# Mutating a nanobody against a BrnT-like toxin

The target is a BrnT-like toxin: MRIETTTSARDHGINDAEIRIVVSYPALQVPIAARRAGAAPVLFIGPAGANEPYIEVIADLADASVAVVFHAMMLRRQLVASLGLTALLPKNIYGPQRPQRK

The starting nanobody, numbered sequentially along its chain: EVQLVESGGGVVQPGGSLRLSCAASGFTFSDYVLYWYRQAAGIERELIASIASNGRTAYVDSVKGRFTISRDNSENTMYLQMNSLRAEDTGLYYCAAQPSAGGGSYFDADNFYWGQGTLVTVSS

Structure prediction before any mutation:
Amino acid sequence: MRIETTTSARDHGINDAEIRIVVSYPALQVPIAARRAGAAPVLFIGPAGANEPYIEVIADLADASVAVVFHAMMLRRQLVASLGLTALLPKNIYGPQRPQRK
Amino acid sequence: EVQLVESGGGVVQPGGSLRLSCAASGFTFSDYVLYWYRQAAGIERELIASIASNGRTAYVDSVKGRFTISRDNSENTMYLQMNSLRAEDTGLYYCAAQPSAGGGSYFDADNFYWGQGTLVTVSS
Repeated sequence: MRIETTTSARDHGINDAEIRIVVSYPALQVPIAARRAGAAPVLFIGPAGANEPYIEVIADLADASVAVVFHAMMLRRQLVASLGLTALLPKNIYGPQRPQRK
Repeated sequence: EVQLVESGGGVVQPGGSLRLSCAASGFTFSDYVLYWYRQAAGIERELIASIASNGRTAYVDSVKGRFTISRDNSENTMYLQMNSLRAEDTGLYYCAAQPSAGGGSYFDADNFYWGQGTLVTVSS
């Protein structure tokens, strides 16, 4: 499966190499509701390297041959709590947000 | 009005099976991502399984191979088949539905619809 990234996926300082690692080797993946008809978004959560803070990535998987990544940023505590994922993830996985791209 | 009602909980021995149901009304069932959550005493509610509107499923590692989520859109019902049950599966099981995203957040679990829960006890 190819991984393609949009401009919006880069807005929060996560580079393409990190995105590929998280999508390829997630600690968790969760389907989520689409904002538009025909989309099939999935949330991927995991680190881009050993002992690194976790990253959240969202990709549209409507086409089985390609994951279209439109969101990536350092994992937010509020997202984990809202989805009921706290018990499923290790402690000490959070890091500071990176500078936003203009 | 949106309603989700769970059923099928009960007491079962370790290694046993249960099938939970979640009957839904008040919305277009086929359009929603549906979830099962569980809550054990003293811990926060946790996601265990999900099924997208297109039928894509996902499971947390602790239930993979033992639990199966499914949906029957003609009956507006979601199911959780639970096999090889363990003591640590004891808890209150909730179904949840995520409506189509609205507003400025692509993801907002505060907008979920929730059932009241059905109790599963795995005990010798």

All structures, and the effects of all mutations, are inferred from computational predictions rather than measured.

Trial 1. Versus the starting design, our first template, Y35F with A101Y is predicted to bind worse. Binder Y35, in CDR1, hydrogen-bonds to the backbone of target P31, whereas phenylalanine lacks the hydroxyl and only brushes target V30 and P31. In CDR3, Y101 loses alanine's light touch on target A34 and R35. The missing hydrogen bond is the more obvious cost, though the two mutations cannot be separated.

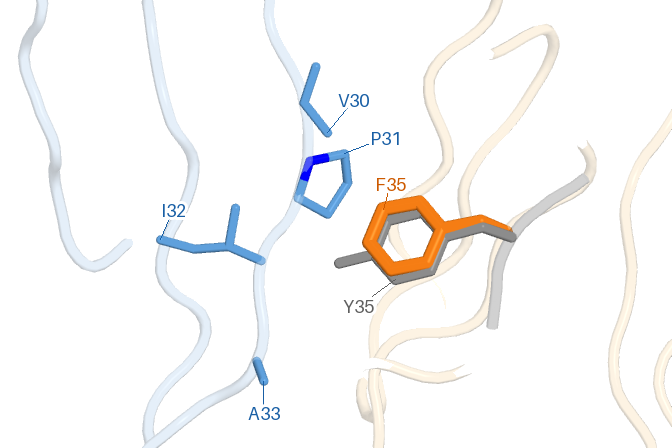
Y35F beside target V30, P31, I32 and A33, with the old side chain gray, the new one orange and target residues blue. In every panel, a dashed line is a polar contact in that particular model; the text goes by what most predictions agree on, which may be fewer bonds.

Trial 2. For the binder carrying R56H, A101Y and F107I, predicted association is disfavored relative to the template. In the template, CDR2 residue R56 rests against target L61, and CDR3 residue F107 lies against target I32, L79 and L83. The variant cannot be placed reliably, so its contacts are unknown. Isoleucine may cover that hydrophobic patch less well than a phenyl ring does.

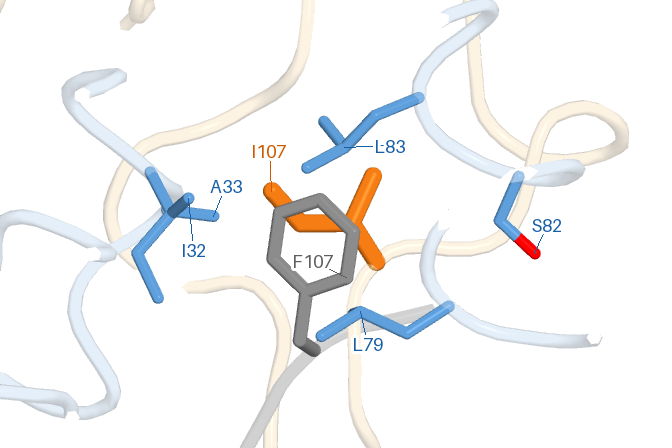
F107I with target I32, L79, S82 and L83.

Trial 3. Under S100D and A109E, both in CDR3, the interface is expected to become much weaker. Binder S100 originally grazes target A33 and A34, while binder A109 sits against S82 in a target helix. No dependable binding mode emerges for the variant. Two new carboxylates could be costly to strip of water, but there are no contacts to test that idea against.

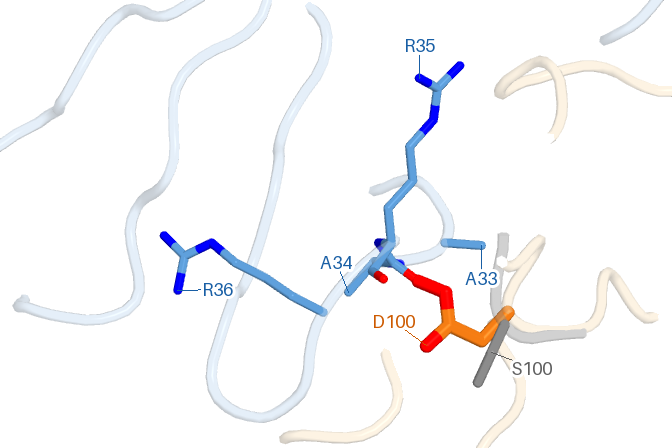
S100D near target A33, A34, R35 and R36.

Trial 4. The variant assessed here combines V33L, Y35W and F107V, and its computed binding is far weaker than the template's. Its position on the target is uncertain. Binder V33 and Y35 normally meet the target strand around P31, and both grow, while F107 shrinks where it meets target I32, L79 and L83. Crowding in CDR1 and a gap under CDR3 are both plausible.

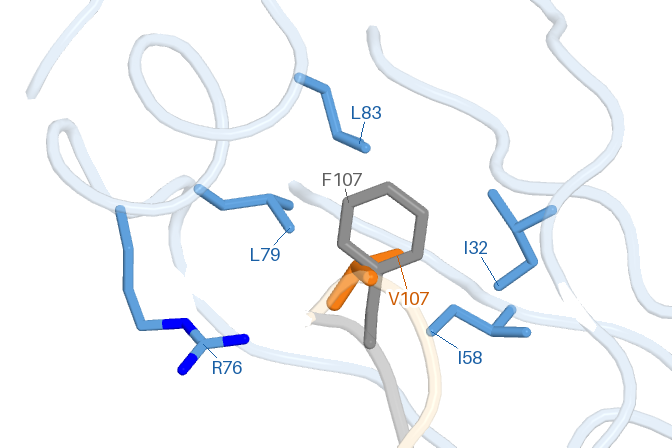
F107V among target I32, I58, L79 and L83.

Trial 5. If V33Y and A101I are made, binding is predicted to be far poorer. The binder's compact V33 fits against target P31 and I32, and its A101 only skims the adjoining target loop. With no trustworthy geometry for the variant, we can only suspect that tyrosine is too large for the valine's place.

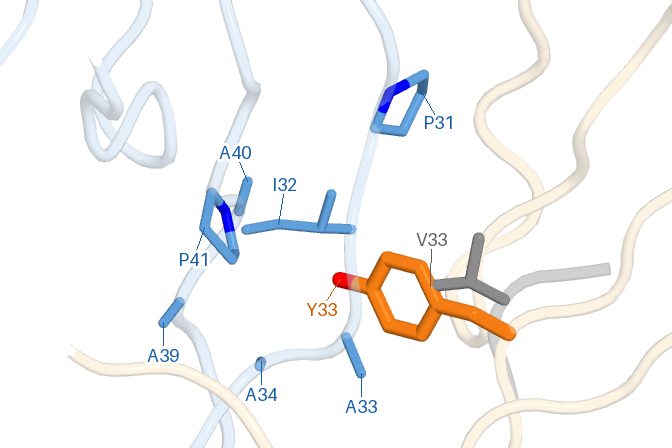
V33Y with target P31, I32, A33 and A40.

Trial 6. Versus the template, the combination of R56L, Q98Y and Y106S is modelled as binding far worse. Three contacting residues change at once: binder R56 meets target L61, binder Q98 hydrogen-bonds to the backbone of target A33, and binder Y106 lies against target R35 and I58. Serine could hardly replace the ring's surface, but the variant has no settled orientation and the blame cannot be divided.

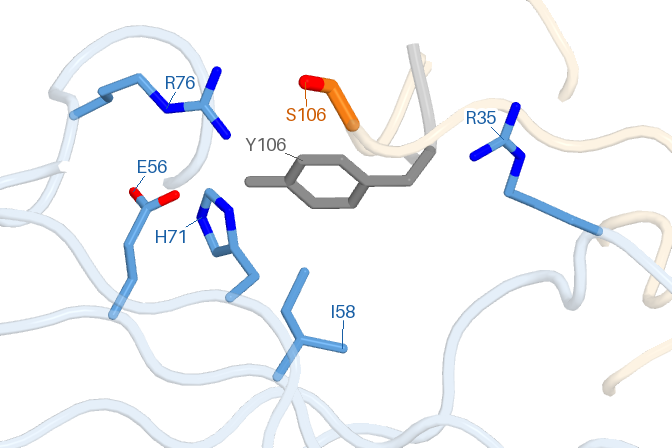
Y106S with target R35, E56, I58 and H71.

Trial 7. For the binder carrying A58M and P99G, predicted association is favored over the template. In CDR2, A58 contacts only target P31, whereas methionine reaches lightly along target Q29, V30 and P31. In CDR3, G99 grazes target A33 just as proline does. Elsewhere, binder Y37 gains contact with target G84, and binder A109 leaves target S82. Longer reach along the strand or a freer CDR3 backbone could explain the gain. This variant becomes the template.

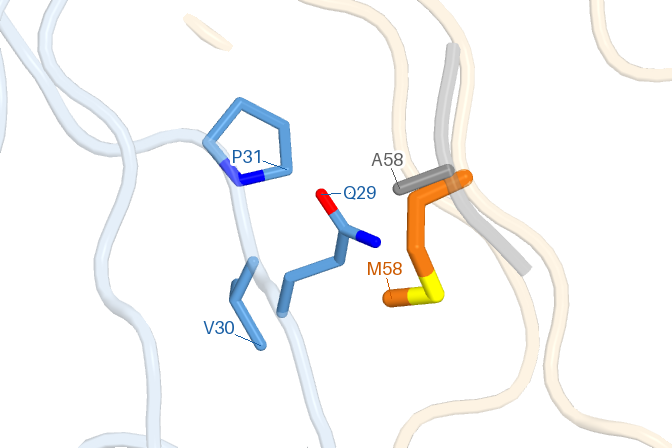
A58M alongside target Q29, V30 and P31.

Trial 8. Under A52Y, N54L and M58I, the modelled interface becomes much weaker. All three sit in CDR2 and touch the target lightly in the template: binder A52 at target P31, binder N54 at target A40, and binder M58 along the strand. The variant finds no convincing placement. A light contact need not mean spare room, and the added ring or the branched isoleucine may crowd the strand.

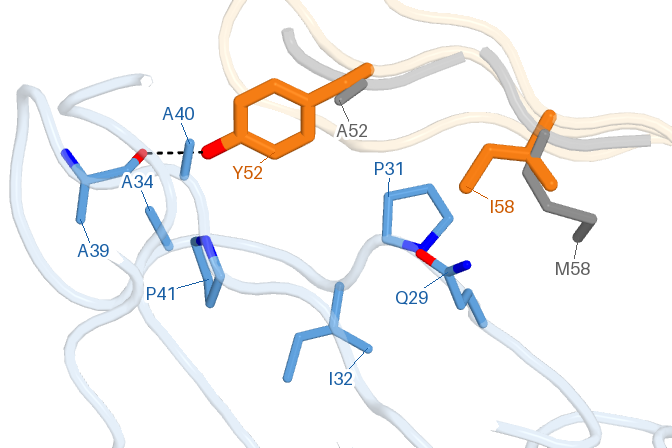
A52Y and M58I with target Q29, P31, I32 and A40.

Trial 9. Next comes the S100K, S105Q and Y106W variant, whose predicted binding is stronger than the template's. Binder S100 hydrogen-bonds to the backbone of target A34; lysine bonds instead to the backbone of target R35 and also lies against that residue. Binder Q105 makes a backbone hydrogen bond to target R35 as binder G104 loses one. Tryptophan trades tyrosine's current contacts, target R35 and F70, for target I58 and H71, and binder Q98 gains target I32. CDR3 seems to seat better as a whole, and all three mutations enter the template.

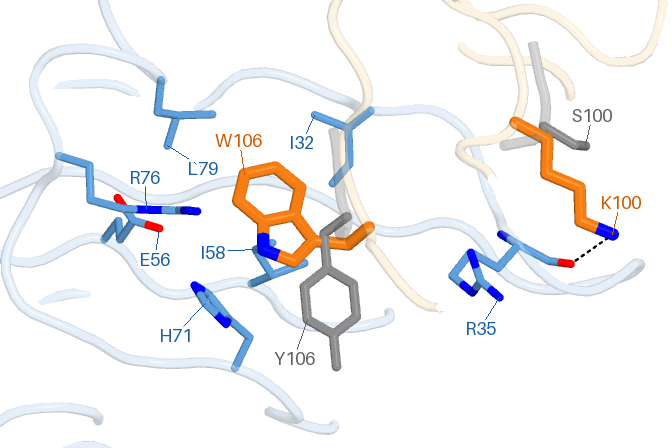
Y106W and S100K with target I32, R35, I58 and H71.

Trial 10. If V33A and Y35R are made, binding is expected to be far poorer. Binder V33 spans target P31, I32 and A33, but alanine keeps only I32. The new arginine preserves the hydrogen bond to the backbone of target P31, while binder K100 loses its bond to the target loop. Keeping the P31 bond is evidently not enough; the valine's bulk, the tyrosine's neutral ring, or both probably matter too.

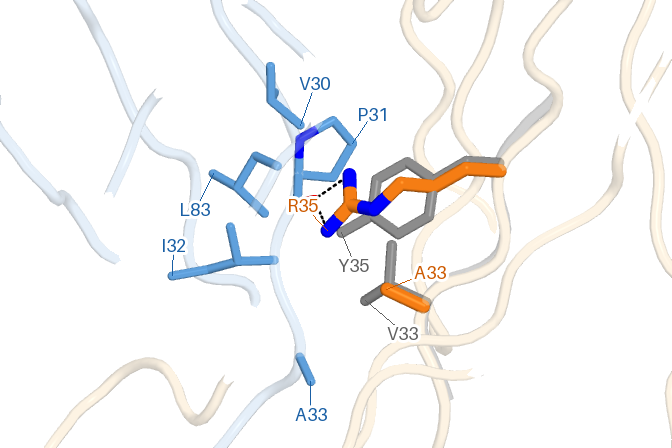
Y35R and V33A beside target V30, P31, I32 and A33.

Trial 11. Versus the template, Q98L with F107N is predicted to bind far worse. Leucine still touches target A33 but loses glutamine's hydrogen bond there, along with its contact with target I32. Binder F107 covers target L79, S82 and L83, whereas asparagine makes no lasting contact, and binder W106 shifts from target H71 to L83. Taking a hydrophobic ring off the helix looks expensive, although this pair alone cannot establish that.

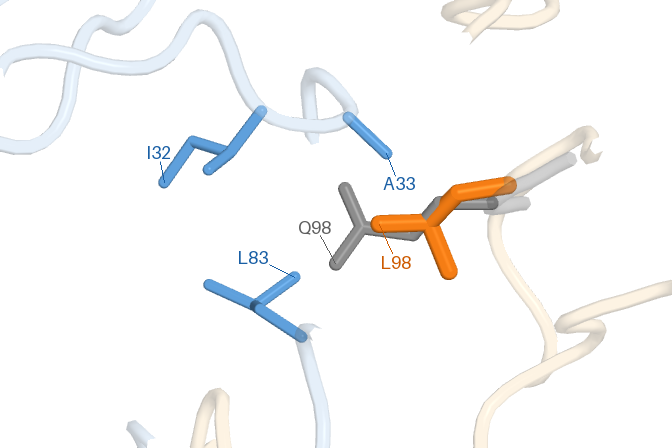
Q98L with target I32, A33 and L83.

Trial 12. For the binder carrying G104D and W106Y, computed association is on par with the template, which stays unchanged. Aspartate, like glycine, only skims target R35, and binder G103 gains a backbone hydrogen bond to that residue. Tyrosine keeps tryptophan's partners, target I58 and H71, and adds target R35 and F70. Either aromatic residue seems acceptable here, and extra contacts do not automatically improve the prediction.

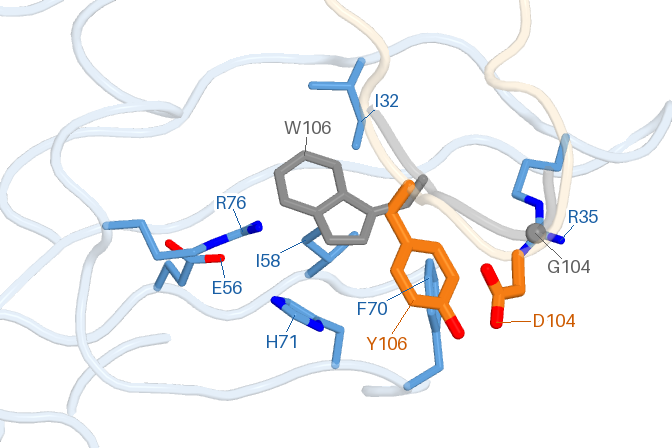
W106Y and G104D with target R35, I58, F70 and H71.

Trial 13. Under K100A, W106Y and F112R, the interface is predicted to become weaker. Alanine gives up lysine's hydrogen bond and packing at target R35, and tyrosine now rests only on target F70. Binder R112 still meets target L83, but brings a charge to a hydrophobic partner. Binder M58 also loses target V42, and binder Q98 loses target I32 and its bond to target A33. The loosening is too widespread to pin on one mutation.

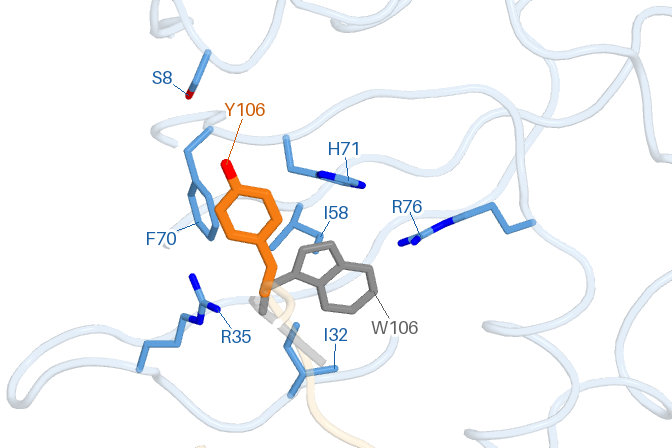
W106Y among target R35, I58, F70 and H71.

Trial 14. Here the variant pairs W106Y with F107N, and its modelled binding is far weaker than the template's. Tyrosine contacts target I58, F70 and H71, but asparagine retains only L79 of the target helix. Binder K100 lets go of target R35, and new contacts from binder A52 and A101 do not compensate. Since W106Y is tolerated alongside G104D in trial 12, F107N is the likelier cause.

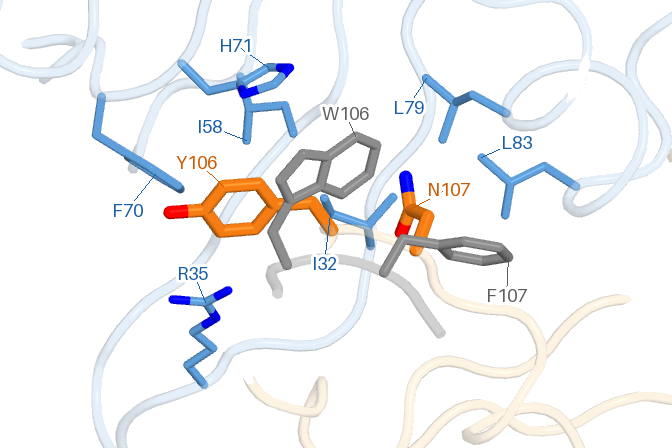
W106Y and F107N with target I58, F70, H71, L79 and L83.

Trial 15. If Y35W and M58R are made, predicted binding is far poorer. In the current template, binder M58 lies across target Q29, V30, P31 and V42, a largely nonpolar surface that probably suits arginine badly. Tryptophan removes the hydroxyl of binder Y35 and adds bulk beside target P31. The variant's placement is too uncertain to confirm either explanation.

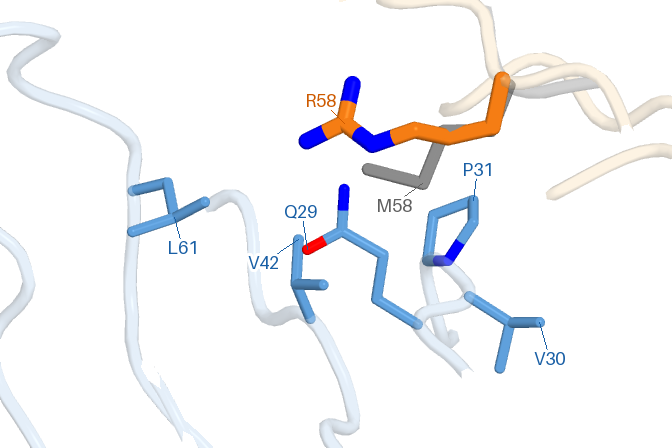
M58R with target Q29, V30, P31 and V42.

Trial 16. Versus the template, R56G with G104L is expected to bind worse. Binder R56 hydrogen-bonds to the backbone of target L61 in this template, and glycine leaves no persistent contact. Leucine merely brushes target R35, so its hydrophobic surface appears to go unused. Binder G103 gains a backbone bond to target R35, but binder K100 loses its own bond there and binder M58 slips off target V42. These losses may together outweigh the gain.

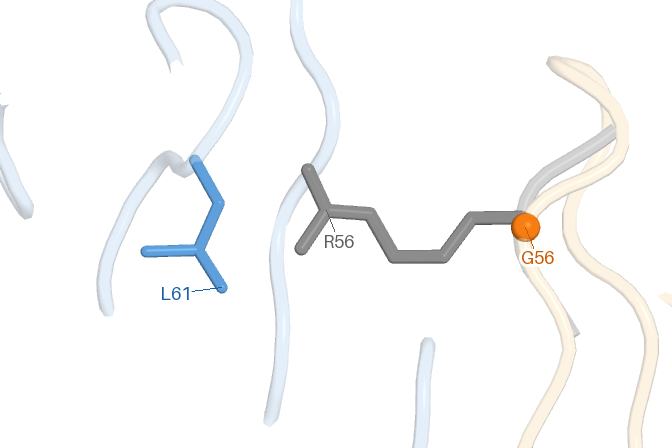
R56G beside target L61.

Trial 17. For the binder carrying Q98L and G104D, predicted association is favored over the template. Leucine gives up glutamine's packing and hydrogen bond at target A33 and keeps target I32, a good hydrophobic match. Binder D104 hardly touches target R35, though its charge may complement the arginine, and binder G103 gains a backbone bond to that residue. Neither mutation is tested alone, but the result points to F107N as the main problem in trial 11. Both mutations join the template.

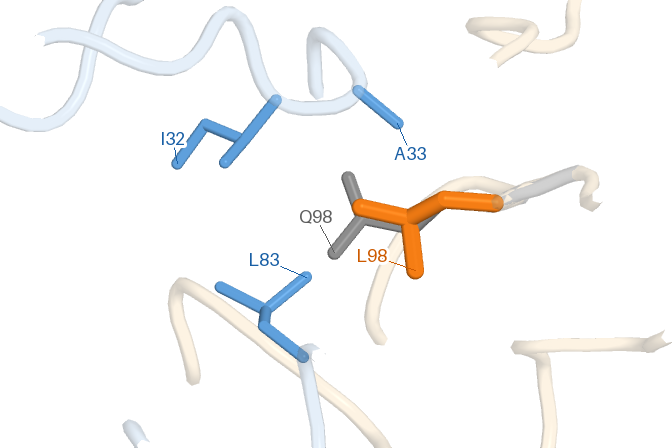
Q98L near target I32, A33 and L83.

Trial 18. Under V33W, N54L and G99V, the computed interface becomes much weaker. Binder V33 already fits against target P31, I32 and A33, while binder N54 and G99 lightly touch target A40 and A33, respectively. No reliable complex emerges. Tryptophan may overfill the valine's site, and valine at binder position 99 may restrict the CDR3 backbone.

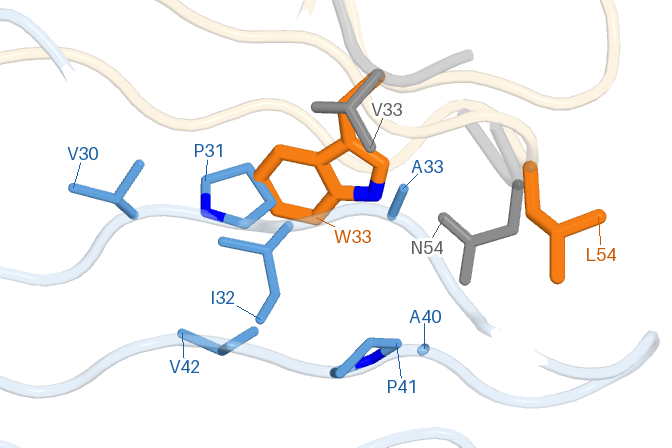
V33W and N54L, laid onto the template's pose, with target P31, I32, A33 and A40.

The best design comes from trial 17, carries A58M, Q98L, P99G, S100K, G104D, S105Q and Y106W, and is predicted to bind far better than the start, with a confidently modelled interface.

Its sequence is: EVQLVESGGGVVQPGGSLRLSCAASGFTFSDYVLYWYRQAAGIERELIASIASNGRTMYVDSVKGRFTISRDNSENTMYLQMNSLRAEDTGLYYCAALGKAGGDQWFDADNFYWGQGTLVTVSS

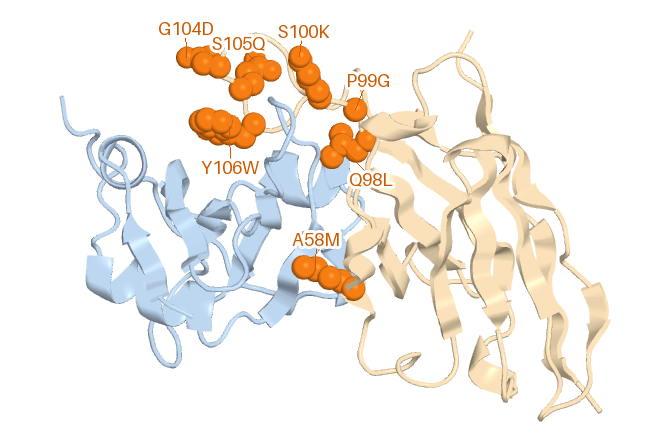
The final complex, with the target pale blue, the binder pale orange and side chains that differ from the start as orange spheres.

The predictions favor a binder that covers three parts of this target. Along the target strand from Q29 to I32, they favor a compact valine at binder position 33, a tyrosine at 35 that bonds to the backbone of target P31, and a flexible, nonpolar methionine at 58. A leucine at binder position 98 fits against target I32.

On the target's helical stretch from L79 to L88, they favor hydrophobic cover. Binder F107 and F112 lie over target S82 and L83, supported by framework Y37, which bonds to the backbone of target L83, and by framework L47 and V60 at target L88. These framework positions are never varied, so their role rests on contacts alone.

Around target R35, the preferred CDR3 has a long lysine at 100, a backbone hydrogen bond from G103, and tryptophan or tyrosine at 106 reaching target I58, F70 and H71. Binder G99, D104 and Q105 accompany predicted gains, but their separate contributions are unknown.

The changes to avoid, all judged in combinations, are enlarging or shrinking binder V33, replacing Y35, crowding CDR2, putting arginine at 58 or 112, and removing the ring at 106. The predictions argue most clearly against trading binder F107 for a small polar side chain.